# Fitting a helical minibinder to a Uma2 family endonuclease

A tyrosine stands out among the leucines and isoleucines of this binding site, and both helices of the starting design touch it. It belongs to the target, a Uma2 family endonuclease from Eubacteriales. The design is a 65-residue minibinder.

Target sequence: MDKNNLGELLYAPTDVLLTEKDKPQPDIMFISKERLDIITDNYIKGAPDLVIEILSPSTGKWDRVKKSRLYYKHGVKEYWIVDPDYKVIEVFTPGEKNWNLFQSYDAEVILVSPLLSGLEIQLKDIFK

Starting binder sequence: SSPLSEAELRYIARFLSAMSEAESREDMSPEEREKYLKIYKKIAKFALKYLKELEEEEKEEEKKQ

Folding the sequences together gives this model.
Amino acid sequence: MDKNNLGELLYAPTDVLLTEKDKPQPDIMFISKERLDIITDNYIKGAPDLVIEILSPSTGKWDRVKKSRLYYKHGVKEYWIVDPDYKVIEVFTPGEKNWNLFQSYDAEVILVSPLLSGLEIQLKDIFK
Amino acid sequence: SSPLSEAELRYIARFLSAMSEAESREDMSPEEREKYLKIYKKIAKFALKYLKELEEEEKEEEKKQ
């Protein structure tokens, strides 16, 4: 993403309407300025460009697999899984048939986003 | 603690409301809930700061033209 492509950051709870039956609520999402028309007053009509999911104790393994595949299928361009217990963030980019792991980050590393050029997050500040 | 914008405060208020409903099921201790809220807030703050800085850089470049 170059410096002239501004977008919108949204955080939960905001429904993302992928189908009439599939309406996940990502914890944090980013939508580029070219696609801001998918933002309505009450929901997001279509896939965000970036989805960030923060795991909770109630998050089941099958729910994570289902959401991951749903986001990939509908064209999300970058997907983060944040694990507060292990203090890790995994960043994924789309592969030919599923997500590719771009990089796994822990407290010793500065996170960068392939989509959001110039973003740097010091994970030690996130997981303190 | 960090100062927060009104948009960040509304985000946190909506997130706390959703977490309150989950906590009533005893799935999460108060310490676990605080940990997850702290992480959401910090990630959102980094991302909002990034977008604000990009917007300011774009305005500076337009003024130089």

Every structure and outcome described here is a computed prediction, and none has been checked at the bench. Each mutant is built from the best design so far, called the template, and compared with it. Substitutions are always in the binder.

## The second helix and the hydrophobic patch

We begin with lysine 42 to leucine. The lysine hydrogen-bonds to the backbone of target Asp125 and rests against target Ile126. Once leucine is introduced, the design is predicted to become a weaker binder. The mutant cannot be placed reliably on the target, but a plausible cause is that leucine's side chain has no hydrogen-bond donor.

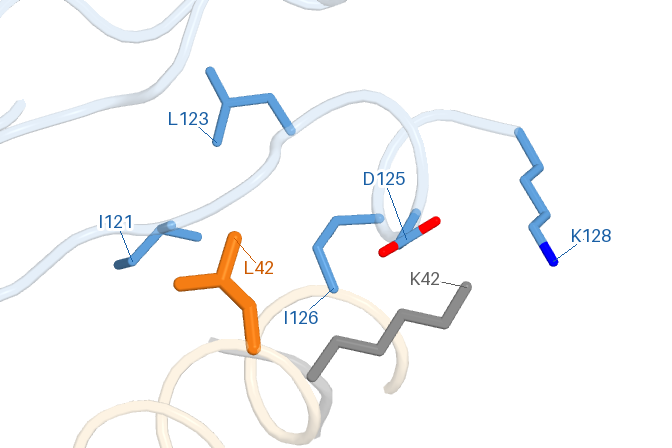
Lysine 42 to leucine, with the old side chain in gray, the new one in orange, and target residues including Asp125 and Ile126 in blue. In every panel, a dashed line is a polar contact in that particular model; the discussion ignores those that don't recur across predictions.

The next mutant combines glutamate 32 to lysine with leucine 48 to tyrosine. The original residues touch target Pro57 and Leu9, respectively. The pair weakens predicted binding. No dependable bound structure emerges, and this mutant cannot separate the charge reversal from the added bulk.

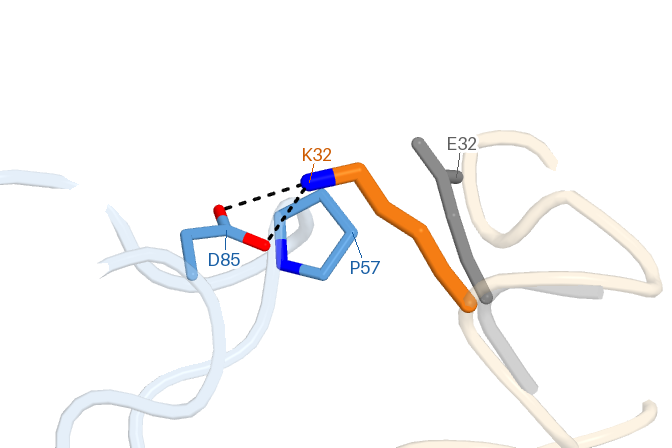
Glutamate 32 to lysine, beside target Pro57 and Asp85.

Isoleucine 43 to tyrosine changes a residue nestled among target Ile28, Val82 and Ile126. Modelling this substitution suggests much poorer binding. The new contacts are uncertain, though a long ring with a polar tip probably fits badly among these hydrocarbon side chains.

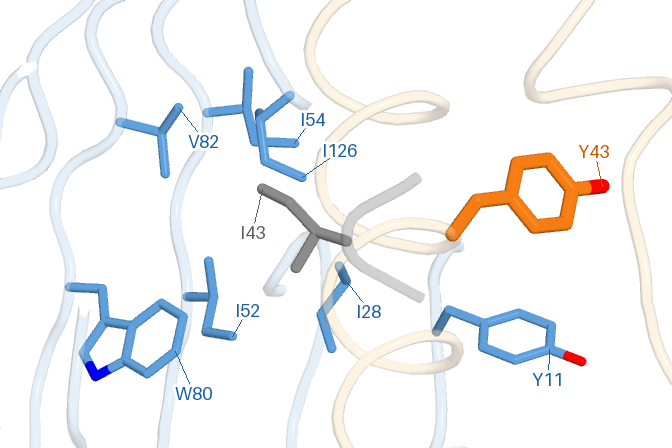
Isoleucine 43 to tyrosine, overlaid on the template's pose near target Ile28, Trp80, Val82 and Ile126.

One helical turn away comes isoleucine 39 to phenylalanine. This isoleucine meets target Ile54, Pro84, Ile126 and Phe127. In predicted binding, the mutant falls far short of the template. Its position on the target is unresolved, so crowding by the rigid ring is only an inference.

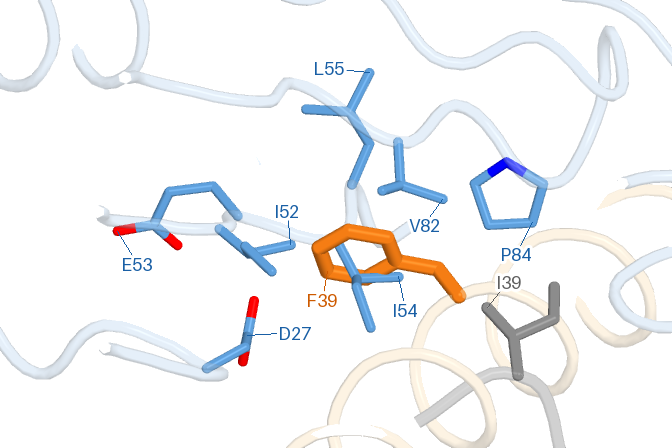
Isoleucine 39 to phenylalanine, overlaid on the template's pose near target Ile54, Val82 and Pro84.

Consider isoleucine 43 to phenylalanine, again facing target Ile28, Val82 and Ile126. It hurts predicted binding, though less than tyrosine does. There is no trustworthy pose to inspect, but a loss without the hydroxyl suggests that the ring itself is a poor fit.

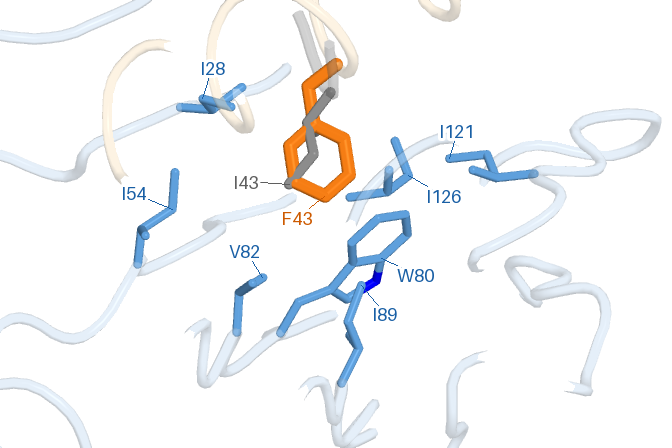
Isoleucine 43 to phenylalanine, among target Ile28, Trp80, Val82 and Ile126.

## The first helix and the surroundings of target Tyr11

Glutamate 8 to phenylalanine alters a first-helix residue with no lasting hold on the target. The mutant roughly keeps its predicted affinity, and the starting design remains the template. The phenylalanine finds no steady partner either. The binder shifts, adding a hydrogen bond from its Arg25 to target Ser58 and a salt bridge from its Glu58 to target Lys33, without a net benefit.

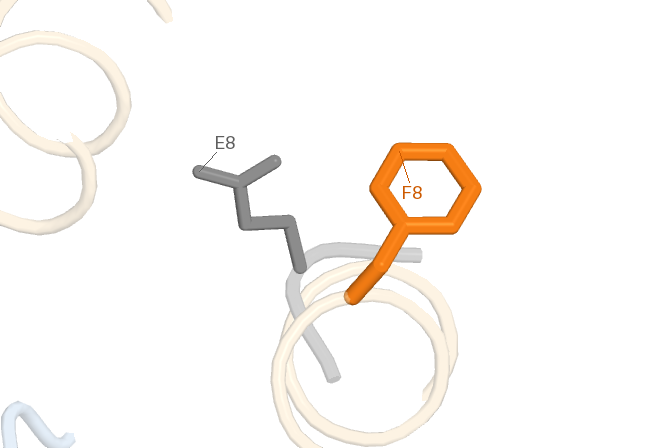
Glutamate 8 to phenylalanine, with the old binder overlaid on the new pose and no target residue near enough to draw.

Tyrosine 40 to leucine replaces a second-helix ring lying against target Asp27 and Ile54. With leucine in place, the design is predicted to become a much tighter binder, and it is the new template. Leu40 keeps target Ile54 and trades Asp27 for Ile28. Meanwhile, binder Tyr11 leaves target Tyr11 and hydrogen-bonds to the backbone of target Gly7, and binder Arg14 forms a salt bridge with target Glu8. The smaller, nonpolar side chain probably suits the isoleucines and lets both helices settle.

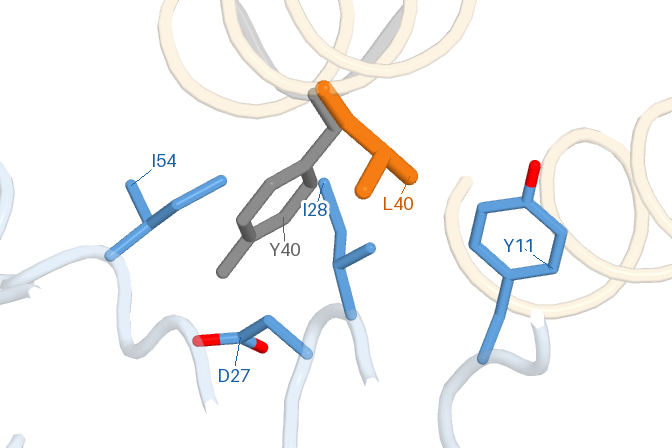
Tyrosine 40 to leucine, with target Tyr11, Asp27, Ile28 and Ile54.

Next is arginine 14 to tyrosine. Besides pairing with target Glu8, the arginine lies along target Leu10 and Tyr11. The substitution weakens computed binding. Of those partners, the tyrosine retains only Tyr11, and the binder's hydrogen bond to target Gly7 also disappears. Losing the charge pair likely loosens the first helix more than new contacts elsewhere can offset.

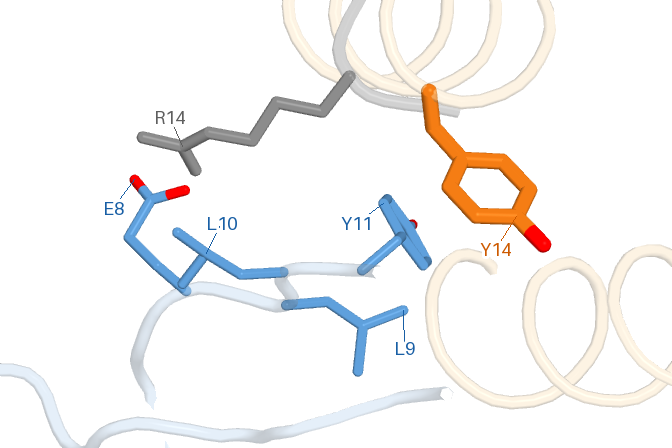
Arginine 14 to tyrosine, alongside target Glu8, Leu9, Leu10 and Tyr11.

## Along the second helix to the flanking loops

Tyrosine 50 to phenylalanine removes just a hydroxyl. The tyrosine lies on the target loop from Leu116 to Leu119, and hydrogen-bonds to target Asn5 and the backbone of Ser117. The calculation suggests far poorer binding. The ring still covers the loop, but the hydrogen bonds and the contact with Asn5 are gone, which implies that the hydroxyl supplies much of this residue's value.

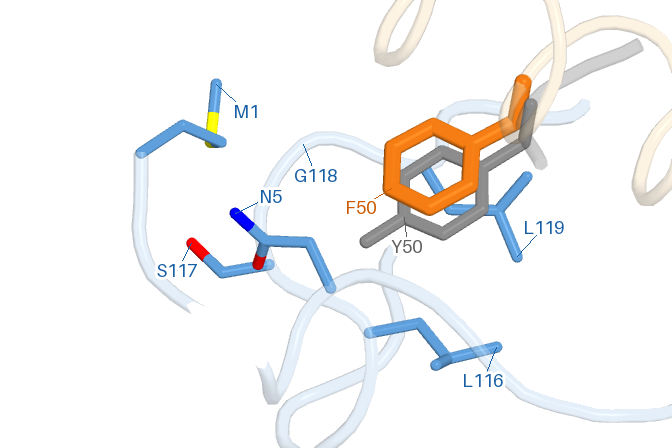
Tyrosine 50 to phenylalanine, with target Met1, Asn5 and Leu116 through Leu119.

Isoleucine 39 to methionine puts a flexible chain where the template touches target Ile54, Pro84 and Phe127. The mutant's predicted binding underperforms the template's. Methionine keeps those partners and adds target Ile126, while binder Lys35 slips off target Pro84. The contacts do not clearly explain the loss. Given the phenylalanine result, isoleucine's compact, branched shape may be what matters.

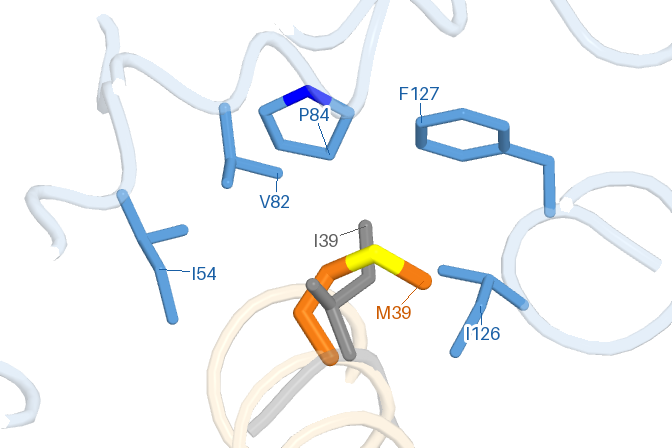
Isoleucine 39 to methionine, among target Ile54, Val82, Pro84, Ile126 and Phe127.

Now take tyrosine 36 to asparagine together with lysine 42 to asparagine. The tyrosine hydrogen-bonds to target Asp27 and leans on Ile54, while the lysine engages target Asp125 and Ile126. The combination hurts predicted binding. Asn36 exchanges target Asp27 for the backbone of Leu55, and Asn42 bonds to the backbones of target Asp125 and Ile126. The first helix, however, loses contacts with target Gly7 and Glu8. The new hydrogen bonds apparently do not compensate, although neither substitution can be blamed alone.

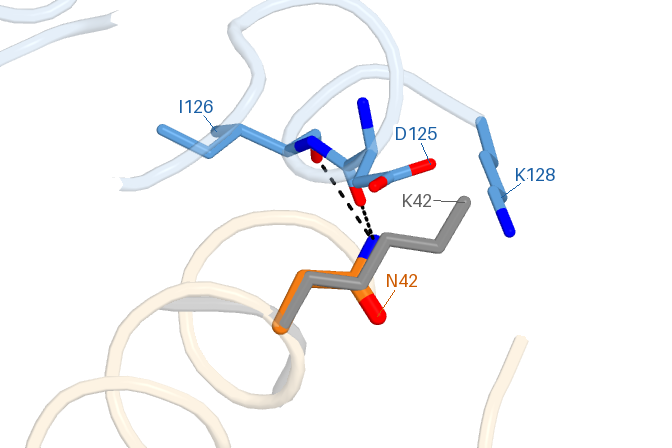
Lysine 42 to asparagine, beside target Asp125, Ile126 and Lys128.

Isoleucine 43 to arginine introduces a charge at a position now touching target Ile28, Ile52 and Ile126. The mutant loses a great deal of predicted affinity, and its placement is uncertain. Burying a charge is generally costly. Like both aromatic replacements, arginine may also simply be too large.

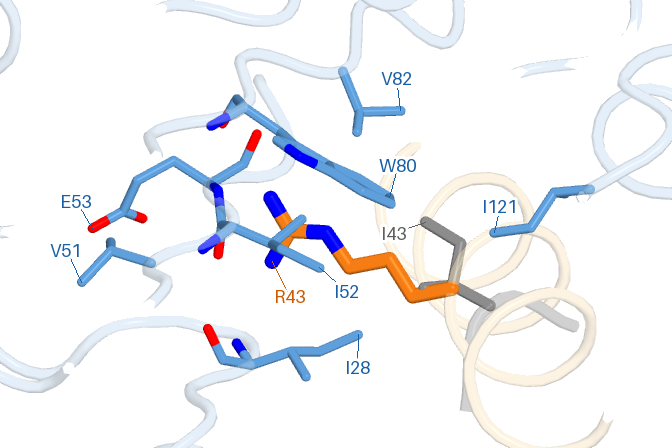
Isoleucine 43 to arginine, overlaid on the template's pose near target Ile28, Ile52, Trp80 and Val82.

Glutamate 32 to lysine now appears by itself, with the glutamate still resting on target Pro57. Once lysine is introduced, the design is expected to bind much more weakly. No reliable complex is obtained. This substitution is therefore harmful alone on the present template, though a contact with proline does not explain why.

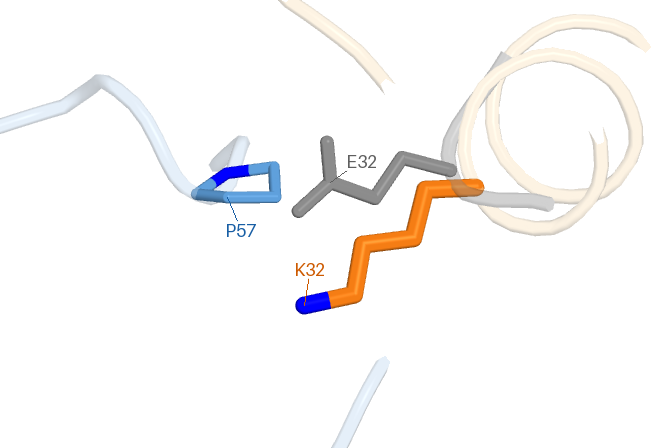
Glutamate 32 to lysine, next to target Pro57.

Leucine 54 to arginine changes a residue that meets Met1, Asn5 and Leu6 at the target's amino terminus. It leaves predicted binding about the same and is not carried forward. Arginine keeps only Leu6 from that group but hydrogen-bonds to the backbone of target Ser117, perhaps an even trade of packing for a polar contact.

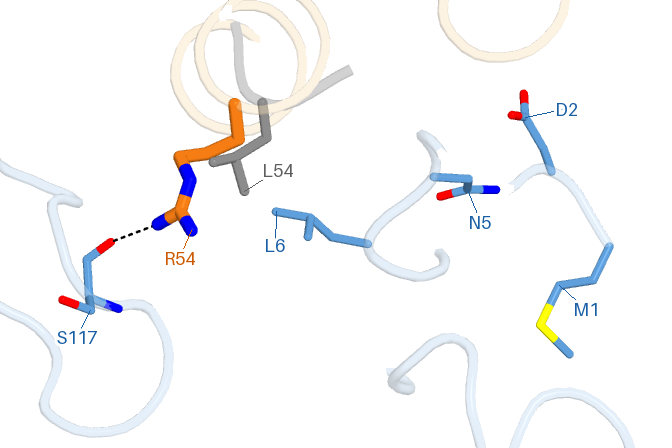
Leucine 54 to arginine, with target Met1, Asn5, Leu6 and Ser117.

Serine 20 to glycine is paired with tyrosine 50 to histidine. The serine has no consistent target partner, whereas the tyrosine spans target Asn5 and the Leu116 to Leu119 loop. Modelling the pair suggests poorer binding. Histidine preserves the hydrogen bond to target Ser117 but loses Asn5 and covers less of the loop. That surviving bond may explain why the loss is milder than with phenylalanine, though glycine, which tends to destabilize helices, confounds the comparison.

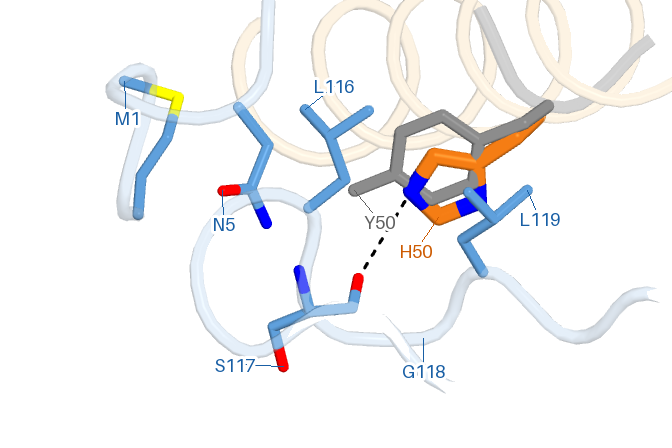
Tyrosine 50 to histidine, near target Asn5 and Leu116 through Leu119.

## The target's amino-terminal stretch

Glutamate 21 to histidine comes with alanine 44 to serine. The glutamate touches target Pro13, and the alanine sits against target Tyr11. This mutant outperforms the template in predicted binding and replaces it. His21 reaches target Ala12 as well as Pro13, and Ser44 adds a hydrogen bond to target Tyr11 while staying snug against it. Either gain could be responsible, or both.

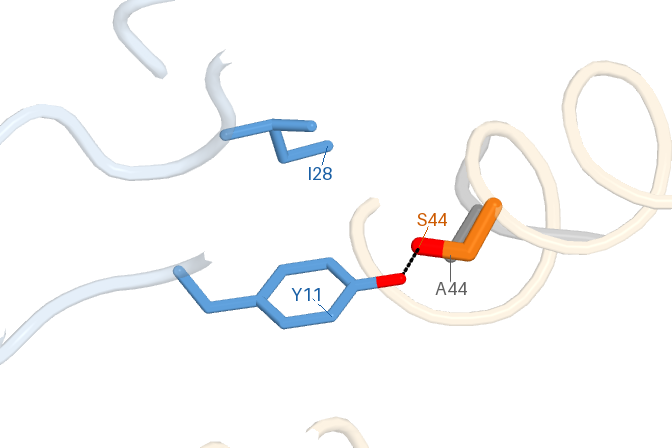
Alanine 44 to serine, beside target Tyr11 and Ile28.

Let's turn to the binder's own tyrosine 11 to histidine. The tyrosine hydrogen-bonds to the backbone of target Gly7 and lies over Glu8 and Leu9. The substitution makes little difference to predicted binding, so the template stands. Histidine instead contacts and hydrogen-bonds to target Tyr11, while binder Tyr50 loses target Asn5 and binder Leu51 loses target Leu9. Gains and losses seem to balance.

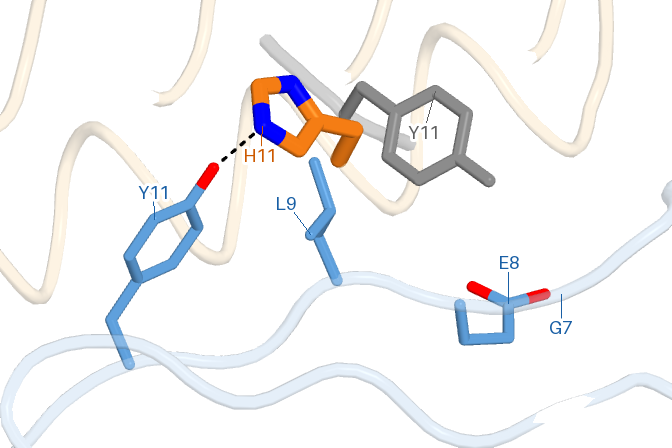
Binder tyrosine 11 to histidine, with target Gly7, Glu8, Leu9 and Tyr11.

Glutamate 57 to asparagine shortens and neutralizes a side chain touching target Met1. The mutant essentially keeps its computed affinity and is not adopted. Asparagine makes no persistent contact, and the salt bridge between binder Glu61 and target Lys3 also goes. These peripheral interactions probably contribute little.

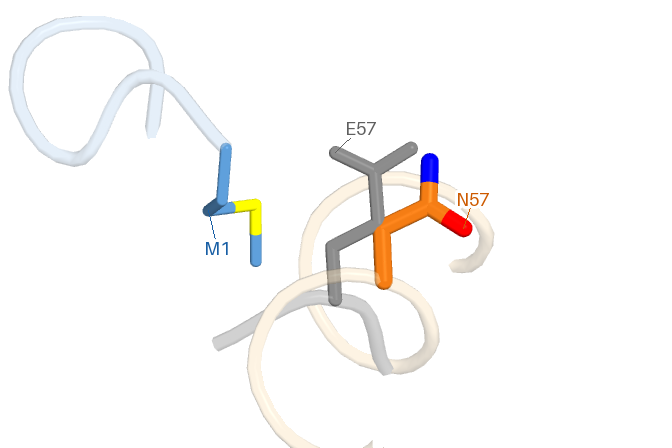
Glutamate 57 to asparagine, near target Met1.

Glutamate 55 to isoleucine replaces a residue that only grazes target Leu6. Once isoleucine is introduced, the design is predicted to bind more tightly, and the substitution is kept. Isoleucine likewise just brushes Leu6, so the contacts do not account for the gain. A nonpolar neighbor may simply suit that leucine better than a charged one.

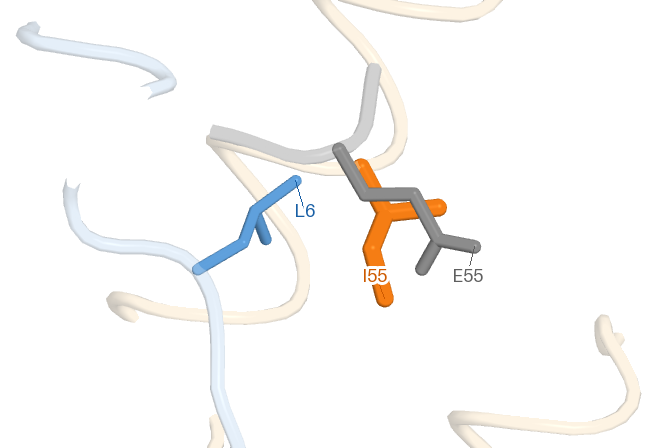
Glutamate 55 to isoleucine, near target Leu6.

## The interface as a whole

The best design carries tyrosine 40 to leucine, glutamate 21 to histidine, alanine 44 to serine and glutamate 55 to isoleucine. It is predicted to bind far better than the starting design, and its interface is modelled with confidence.

Final binder sequence: SSPLSEAELRYIARFLSAMSHAESREDMSPEEREKYLKILKKISKFALKYLKELIEEEKEEEKKQ

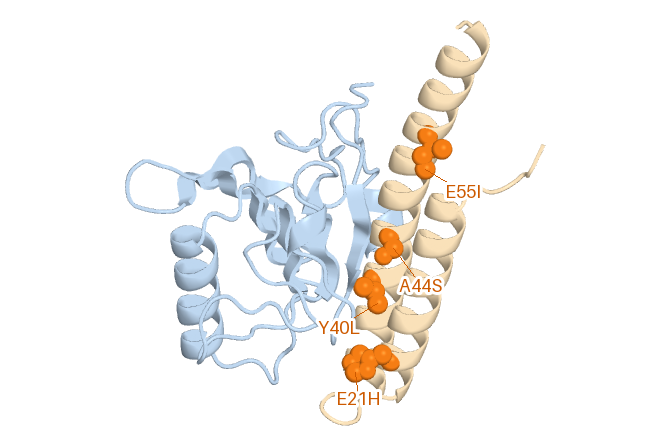
The final complex, with the target in pale blue, the binder in pale orange, and side chains that differ from the start as orange spheres.

The predictions favor a second helix that presents moderately sized, branched hydrocarbon side chains to the patch formed by target Ile28, Ile54, Val82 and Ile126. That means isoleucine at binder positions 39 and 43, and leucine rather than tyrosine at 40. Farther along, they favor tyrosine at 50, whose ring covers a target loop while its hydroxyl reaches the backbone of target Ser117.

Around this core, the models prefer binder Arg14 opposite target Glu8, binder Lys42 by the backbone of target Asp125, and binder Glu32 beside target Pro57. Binder Tyr36 appears worth keeping, and His21 with Ser44 worth adding, although that evidence comes only from paired substitutions. Isoleucine is preferred to glutamate at binder position 55, while positions 8, 11, 54 and 57 tolerate the replacements tried.

The changes to avoid, by these predictions, are aromatic rings or long side chains at binder positions 39 and 43, lysine at 32, loss of the positive residues at 14 and 42, and removal of the hydroxyl at 50.